Mutations in a minibinder against a TetR/AcrR family regulator

The target is a TetR/AcrR family transcriptional regulator from Actinomycetes.

Target sequence: MAGTAAAANSGTAKTAEGTRDRLVRTASRLMQRGGYENTPVKQLVREAEATLGSLYHFFPGGKQELAVAAIHYGDEEFTELIRGGLRAHADPALAVEAVAVLLADALAASDWRDGCPVTTTALETVGRIPELQTACAGAFAHWQELVAAKLLASGHPEQEARDLAATVINTLEGAETSAQVTQSRTPLLVAGRHLARLVTSYANEAP

Starting binder sequence: EPPLSPAMLKLAAMYARKKNVKGQPTGDDELVAKYDIDEDDLDEYDDLVEEDEAFFNRLLARYRRQLRQ

Co-folded model of the target and the binder:
Amino acid sequence: MAGTAAAANSGTAKTAEGTRDRLVRTASRLMQRGGYENTPVKQLVREAEATLGSLYHFFPGGKQELAVAAIHYGDEEFTELIRGGLRAHADPALAVEAVAVLLADALAASDWRDGCPVTTTALETVGRIPELQTACAGAFAHWQELVAAKLLASGHPEQEARDLAATVINTLEGAETSAQVTQSRTPLLVAGRHLARLVTSYANEAP
Amino acid sequence: EPPLSPAMLKLAAMYARKKNVKGQPTGDDELVAKYDIDEDDLDEYDDLVEEDEAFFNRLLARYRRQLRQ
């Protein structure tokens, strides 16, 4: 049964997935690993078991439009990991640490290949491709909003919750890069532990 | 019928340029001239044009219809 919600989706490529969804998923994987420019249309259509005609049918704007959809797809997958950690604990400090642990476990399970879904494309294309820059910036903002909502619900003031959420996401992104390059869970586990201490230092404190 | 996107127009120009190179001119020289397409771009799509020629013919026909309107 290809029915487990989280990491099992990678095993369902040959089932009832439609051509549009195969194109988007394939583009997300290829761009995550090699970036936008290093993902030729010929490779995209062949790996997605699609045709150029079907690509332009679903994405009249071509590779760039498909790439934007792929960024949104990666955003949604990463969002589910973040939500999983945030829901694990009522205490936001423990919740943030749980996110770091889930990221470390997912990265290790992918043999250190599947880190942040947007970072490679974001850094490669910033300043050059406005639609991709907007989509990537939106993903980072979305993840920060998830963490901020958790902190707000726990009683943190709005500006503090936003600053802490940005710090949490930015630190986890850096730690995930470090974990991926060193092939070790340790950078994410260290980041999670210290982010939890940071969040605790602001708990229930009036400015 | 919505206007062709810039990406689809470049694709149509690439197809027209490829037909010219093969001695089968399409008569769309203004389209080809509008987009700066080189031989390396043509090579990337070579197999795809042969596999999906009906799609490319429909694309060029759509361009011509919209040019008249």
């Amino acid at each position: 049964m290809a029915g487990t919600a989280a990491a099992a989706n990678s095993g369902t490529a040959k089932t009832a997935e439609g051509t549009r969804d195969r194109l988007v998923r394939t583009a997300s994987r290829l761009m995550q690993r090699g970036g936008y420019e290093n993902t030729p249309v010929k490779q995209l259509v062949r790996e997605a078991e699609a045709t150029l005609g079907s690509l332009y049918h679903f994405f009249p704007g071509g590779k760039q439009e498909l790439a934007v959809a792929a960024i949104h797809y990666g955003d949604e997958e990463f969002t589910e990991l973040i939500r999983g950690g945030l829901r694990a604990h009522a205490d936001p400090a423990l919740a943030v640490e749980a996110v770091a642990v889930l990221l470390a476990d997912a990265l290790a399970a992918s043999d250190w290949r599947d880190g942040c879904p947007v970072t490679t494309t974001a850094l490669e294309t910033v300043g050059r491709i406005p639609e991709l820059q907007t989509a990537c910036a939106g993903a980072f903002a979305h993840w920060q909003e998830l963490v901020a909502a958790k902190l707000l619900a726990s009683g943190h003031p709005e500006q503090e919750a936003r600053d802490l959420a940005a710090t949490v996401i930015n630190t986890l992104e850096g730690a995930e890069t470090s974990a991926q390059v060193t092939q070790s869970r340790t950078p994410l586990l260290v980041a999670g532990r210290h982010l939890a201490r940071l969040v605790t230092s602001y708990a229930n404190e009036a400015p | 019928e919505p206007p062709l996107s810039p990406a689809m127009l470049k694709l149509a120009a690439m197809y027209a340029r490829k037909k010219n190179v093969k001695g089968q001119p399409t008569g769309d020289d203004e389209l080809v001239a509008k987009y700066d397409i080189d031989e390396d771009d043509l090579d990337e799509y070579d197999d795809l044009v042969e596999e999906d020629e009906a799609f490319f013919n429909r694309l060029l026909a759509r361009y011509r219809r919209q040019l008249r309107q």

All structures and binding effects described here are computed predictions, not measurements.

1. The first mutant is E44→L + D52→N. Binder E44, in helix 3, grazes target P40, V41 and K42, while binder D52, in helix 4, grazes target T51 and G53. Checked in silico, the pair looks like a downgrade. The mutant has no reliable placement on the target. Both mutations remove a negative charge, which may matter near target K42, but their effects cannot be separated.

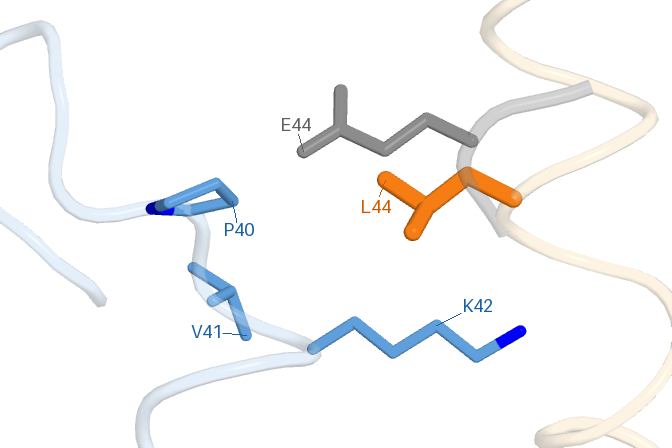
E44→L beside target P40, V41 and K42, with the old side chain in gray, the new one in orange and target residues in blue. Only one of the repeated predictions is pictured each time, with dashes for its possible hydrogen bonds; some don't hold up in repeat predictions, and the text doesn't count them.

2. The starting design, still the parent, receives M8→L + D52→S. Binder M8, in helix 1, rests against target Y56 and P60, and binder D52 lies at the edge of target T51 and G53. With these mutations, predicted binding goes down. No dependable pose emerges. Branched leucine may fit less well than flexible methionine, or serine may be a poor substitute for the longer, charged aspartate.

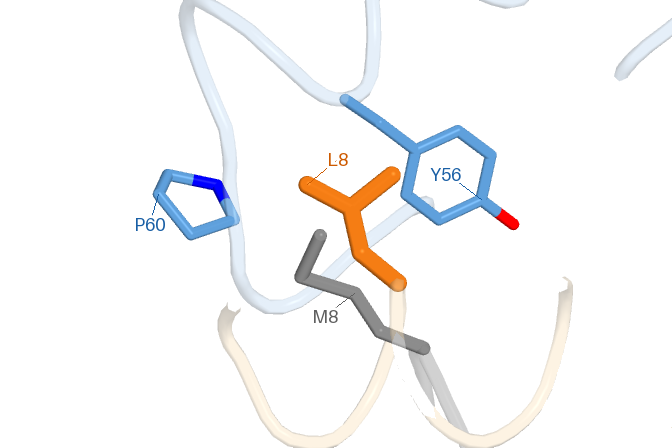
M8→L with target Y56 and P60.

3. In Y45→F + L48→M, the helix 3 tyrosine being replaced lies against target V41 and L52, and the loop leucine against target K42 and L52. The binder ends up with better predicted binding, and this mutant becomes the parent. F45 makes no consistent contact, M48 keeps target L52, and binder F55 now reaches that leucine too. Losing a hydroxyl and gaining a flexible side chain may help the binder settle on this nonpolar patch, although neither mutation is tested alone.

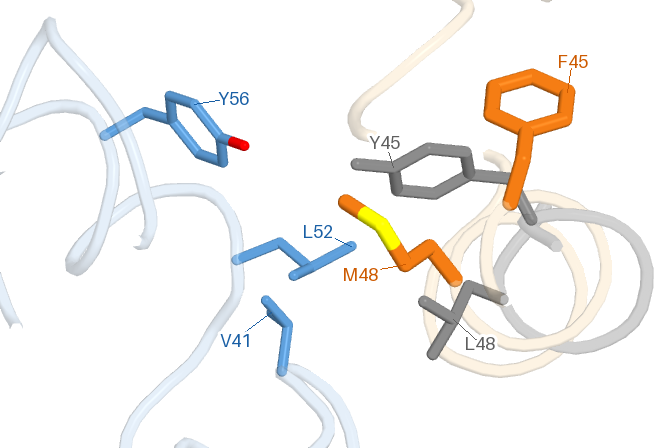
L48→M and Y45→F near target V41, L52 and Y56, with the old binder overlaid on the new pose.

4. L11→V + M14→K alters helix 1, where binder L11 contacts target Y56 and M14 has no lasting contact. Modelled binding gets better, and both mutations are carried forward. V11 still meets target Y56 and K14 stays free, but the pose shifts. Binder E44 trades a hydrogen bond to the backbone of target V41 for one to target Y56, F45 packs against target L52, and binder D52 hydrogen bonds to target T51. Binder S5 loses its hydrogen bond and packing with target P60. The smaller valine may permit this reseating.

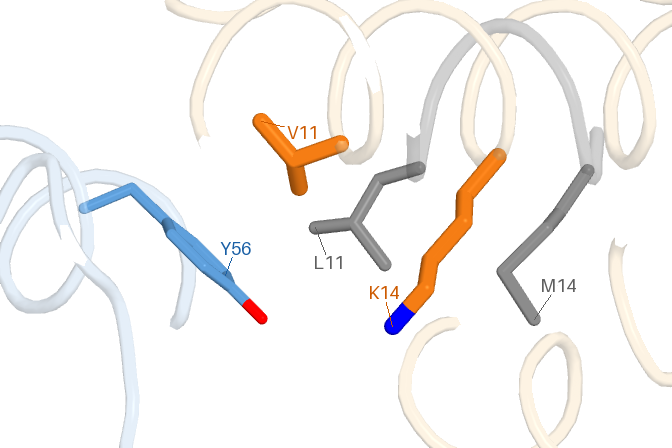
L11→V and M14→K with target Y56.

5. G27→D + E39→D changes a loop glycine and a helix 3 glutamate of the binder, neither in regular contact with the target. The change sharply decreases predicted affinity, and the binding mode becomes uncertain. Interface contacts do not explain this. Glycine can adopt backbone angles that other residues tolerate less well, and aspartate favors helices less than glutamate, so the binder's own fold may suffer.

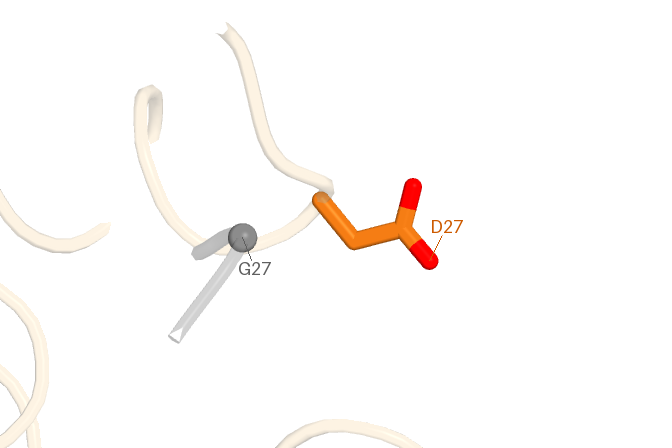
G27→D, with the mutant overlaid on the parent's pose and no target residue near enough to draw.

6. K18→Y + D29→E involves binder helices 1 and 2, again at positions without stable target contacts. The pair is expected to lower affinity substantially. The mutant cannot be placed with confidence. With no direct contact at stake, the cause is unclear; a bulky ring in place of lysine could disturb how the binder's helices sit together.

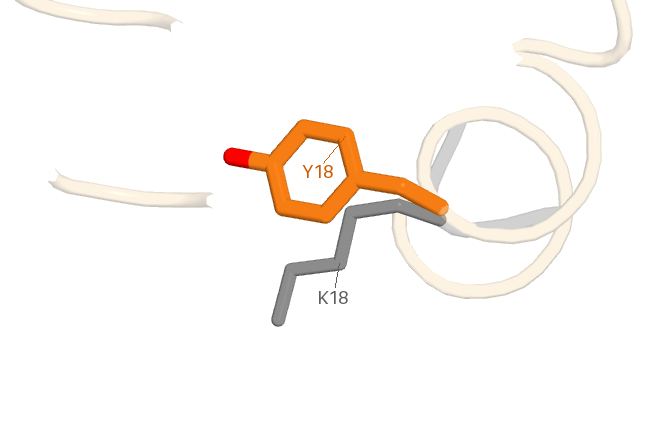
K18→Y in the mutant superposed on the parent's pose, with no target residue close enough to show.

7. The next mutant is M8→E + A16→V + V49→T. Binder M8 lies on target Y56 and P60, A16 in helix 1 has no persistent contact, and loop residue V49 touches target T51. In silico, this looks like an upgrade, and it becomes the parent. E8 retains only target P60, V16 and T49 make no regular contacts, and binder D52 loses its hydrogen bond and packing with target T51. These losses do not account for the gain. Polar side chains may suit partly exposed sites at 8 and 49, but no single mutation can be credited.

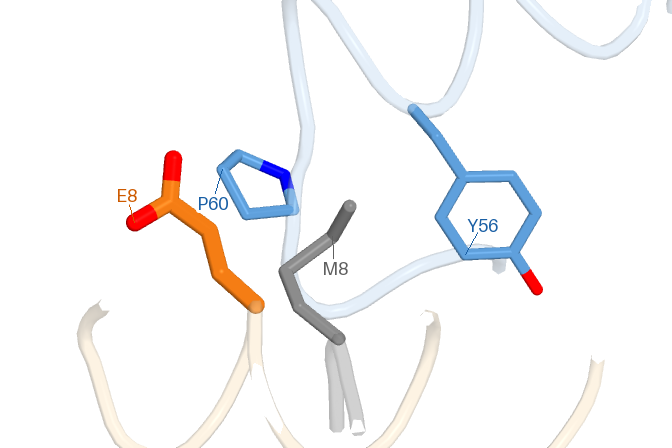
M8→E with target Y56 and P60.

8. K14→I + F45→L replaces a binder lysine that brushes target Y56 and a phenylalanine that sits against target L52. Predicted binding drops steeply. I14 has no sustained contact. L45 touches both target L52 and Y56, while binder E44 stops packing against those same residues. Leucine may intrude on the space the glutamate uses, so its added contact seems to come at a neighbor's expense.

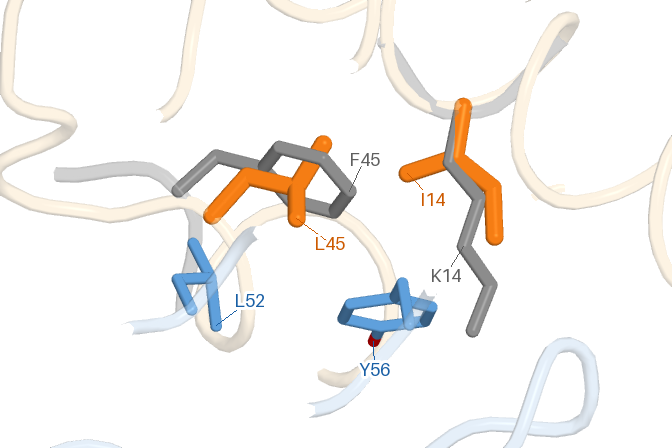
F45→L and K14→I near target L52 and Y56, with the old binder overlaid on the new pose.

9. In E8→D + D43→Q, binder E8 starts out against target P60, and D43 in helix 3 is in marginal contact with target K42. The binder ends up binding worse in the prediction. D8 only skims the proline, and Q43 remains marginal. Aspartate keeps the charge but is one methylene shorter, which probably costs reach. Removing an acid near the target lysine may also contribute.

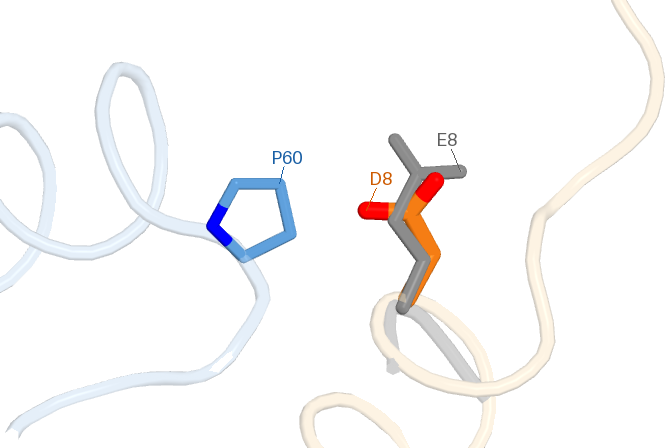
E8→D with target P60.

10. M48→F + F55→R changes a loop methionine that lightly touches target L52 and a helix 4 phenylalanine that covers target G53, Y56 and H57. Computed binding gets much worse. F48 finds no steady partner, and R55 keeps target Y56 and H57 but leaves G53. Binder A7 moves from target P60 to G61 and Q64, and V11 gains target G61. Binder E44 loses its packing with target Y56, and F45 with target L52. A flat, nonpolar ring probably fits over the surface left open by glycine better than a charged arginine does.

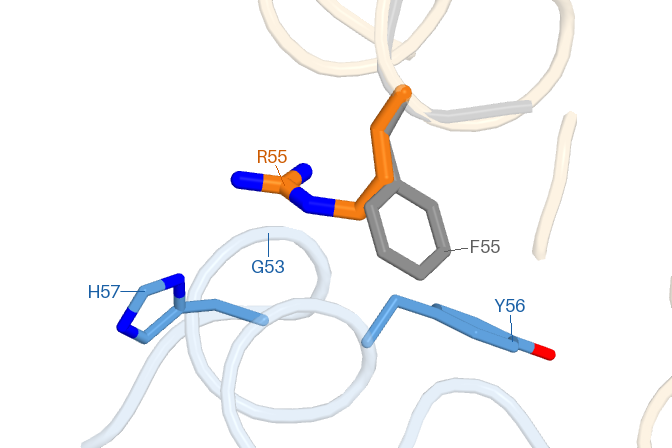
F55→R near target G53, Y56 and H57, with the old binder superposed on the new pose.

11. V11→I + D29→I enlarges the binder valine that contacts target Y56 and replaces a helix 2 aspartate with no regular partner on the target. The change greatly decreases modelled affinity. I11 reaches target P60 as well as Y56, and M48 packs against target L52, but binder E8 loses target P60 and I29 stays out of contact. The extra methyl group may crowd E8 away; alternatively, a hydrophobic residue at 29 may destabilize the binder.

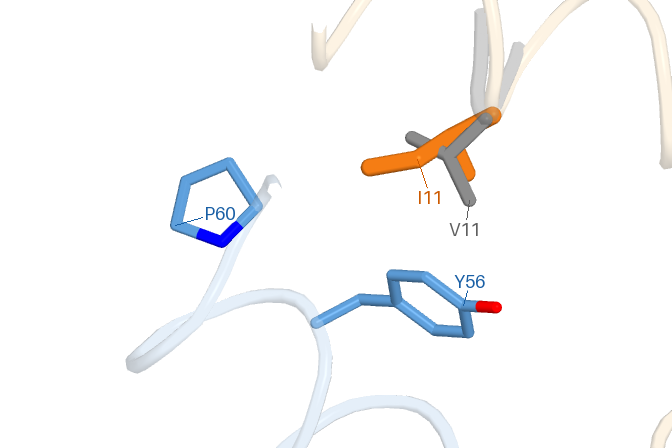
V11→I with target Y56 and P60.

12. E44→L + D52→N is now made in the current parent. Here binder E44 lies against target V41, L52 and Y56 and hydrogen bonds to that tyrosine. Binder D52 touches target L52 and hydrogen bonds to the backbone of target L52 and G53. The pair is expected to lower affinity markedly. L44 keeps target V41 and L52 but loses Y56, and N52 retains only the bond to target G53. Binder D47 loses its salt bridge with target K42, and binder F56 leaves target Y56. Binder A7 slides from target P60 to G61, while S5 gains a hydrogen bond to the backbone of target P60 and the D43 backbone gains one to target K42. These apparently fail to replace the two carboxylates, whose hydrogen bonding leucine cannot supply and asparagine only partly reproduces.

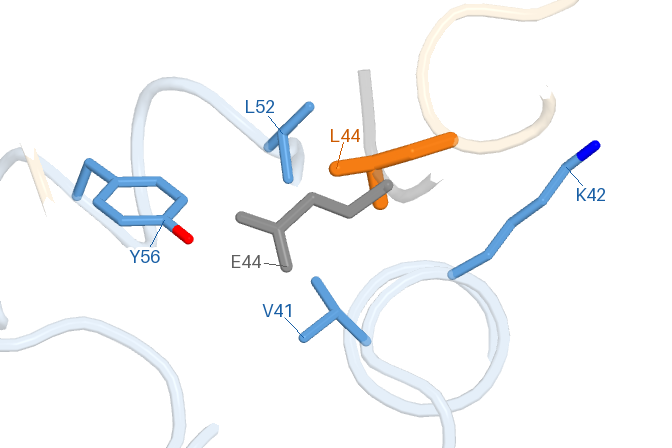
E44→L with target V41, K42, L52 and Y56.

13. V11→L + K14→M restores two starting residues in binder helix 1, where V11 rests on target Y56 and K14 just reaches it. Computationally, this looks like a downgrade. L11 and M14 make much the same contacts, and M48 gains packing against target L52, so the contacts offer little explanation. The result agrees with mutant 4 in favoring valine and lysine as a pair.

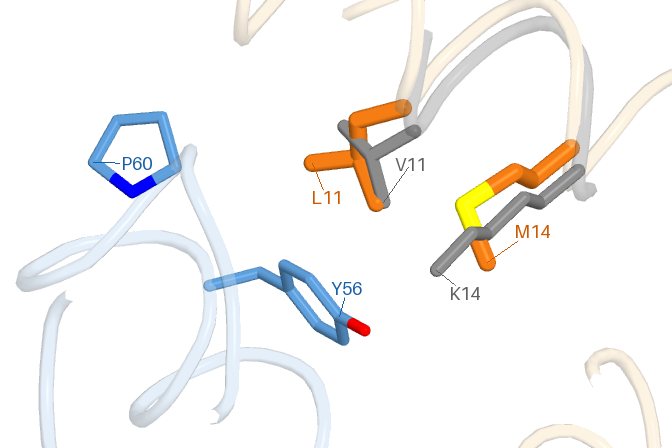
V11→L and K14→M with target Y56 and P60.

14. V11→L + D47→L + F56→N affects three contacts: binder V11 with target Y56, the salt bridge from loop residue D47 to target K42, and helix 4 residue F56 with target L52 and Y56. Predicted binding falls a long way, and no convincing pose remains. Leucine cannot pair with lysine's charge, and asparagine offers little of phenylalanine's nonpolar surface. Either loss could be responsible, with L11 possibly adding to it.

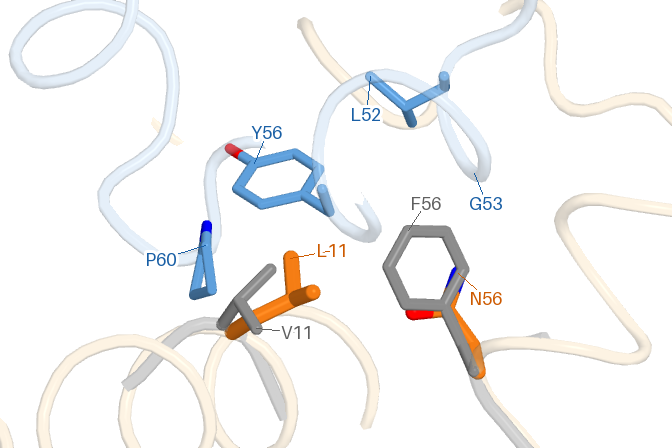
F56→N and V11→L near target L52, G53, Y56 and P60, with the mutant overlaid on the parent's pose.

15. In E8→P + E44→Y, binder E8 normally contacts target P60, while E44 contacts target V41, L52 and Y56 and hydrogen bonds to the last. The binder ends up with far weaker predicted binding. Its position on the target is unresolved. Proline may distort helix 1, and tyrosine, although able to hydrogen bond, may be too bulky for the glutamate's site.

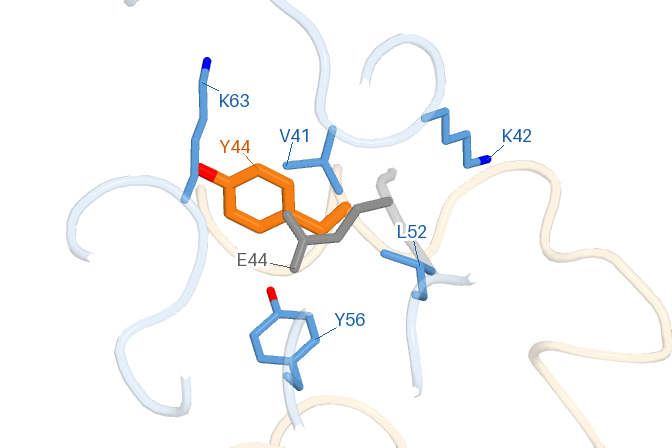
E44→Y with target V41, K42, L52, Y56 and K63.

16. E8→R + D46→N + F55→L replaces the binder glutamate on target P60, a loop aspartate at the fringe of target K42, and the phenylalanine over target G53, Y56 and H57. Modelled binding gets considerably worse, with no trustworthy pose. The binder loses two acids and gains a base, which may weaken attraction to target K42. As in mutant 10, removing the ring at 55 is another plausible cause, though it is not isolated.

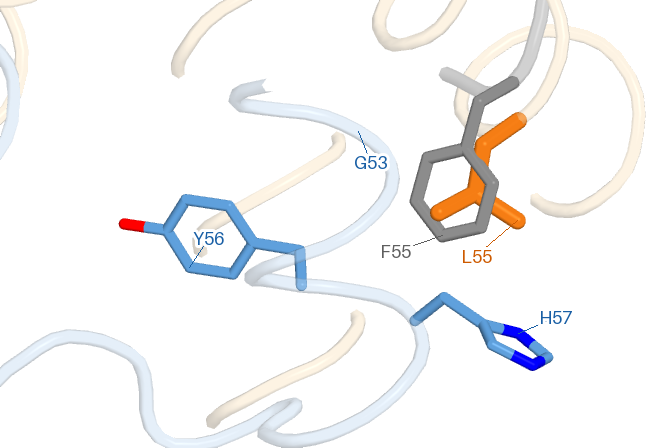
F55→L near target G53, Y56 and H57, with the mutant superposed on the parent's pose.

17. V11→E + E44→N changes two binder residues that meet target Y56, the first by packing and the second also by a hydrogen bond. The change strongly decreases predicted affinity, and the complex has no well-defined arrangement. Glutamate at 11 puts a charge at a nonpolar contact, and asparagine at 44 may be too short to span target V41, L52 and Y56.

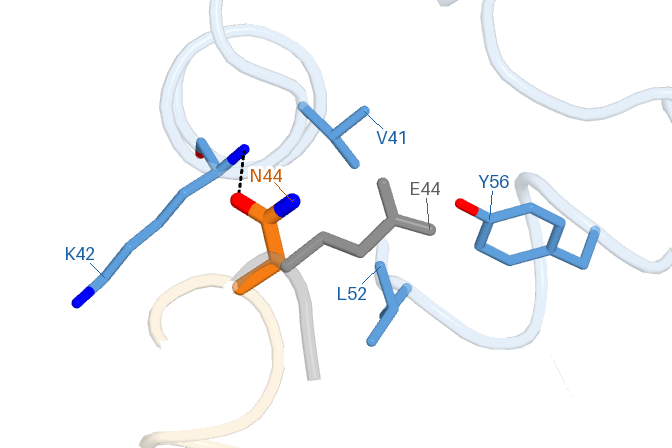
E44→N with target V41, K42, L52 and Y56.

The best design is mutant 7, which carries M8→E + L11→V + M14→K + A16→V + Y45→F + L48→M + V49→T. It is predicted to bind far better than the starting design, with a confidently modelled interface.

Final binder sequence: EPPLSPAELKVAAKYVRKKNVKGQPTGDDELVAKYDIDEDDLDEFDDMTEEDEAFFNRLLARYRRQLRQ

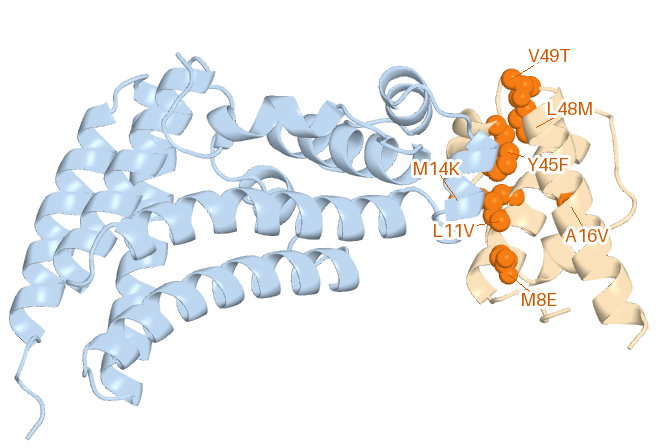
The final complex, with the target in pale blue, the binder in pale orange and side chains that differ from the start as orange spheres.

The predictions favor a binder that surrounds target L52 and Y56 with nonpolar side chains. Phenylalanines suit binder positions 45, 55 and 56: F45 meets target L52, F55 covers target G53, Y56 and H57, and F56 bridges target L52 and Y56. A small valine at binder 11, accompanied by K14, suits target Y56, while binder A7 and E8 rest on target P60.

Three binder acids supply the polar contacts. E44 packs against target V41, L52 and Y56 and hydrogen bonds to the tyrosine, D47 forms a salt bridge with target K42, and D52 hydrogen bonds to the backbone of target L52 and G53.

The predictions disfavor mutants that replace these acids or rings, enlarge residue 11, or put aspartate, proline or arginine at 8. Binder positions away from the interface, such as 18, 27, 29 and 39, also call for caution. Because every mutant combines mutations, these preferences are inferences rather than isolated effects.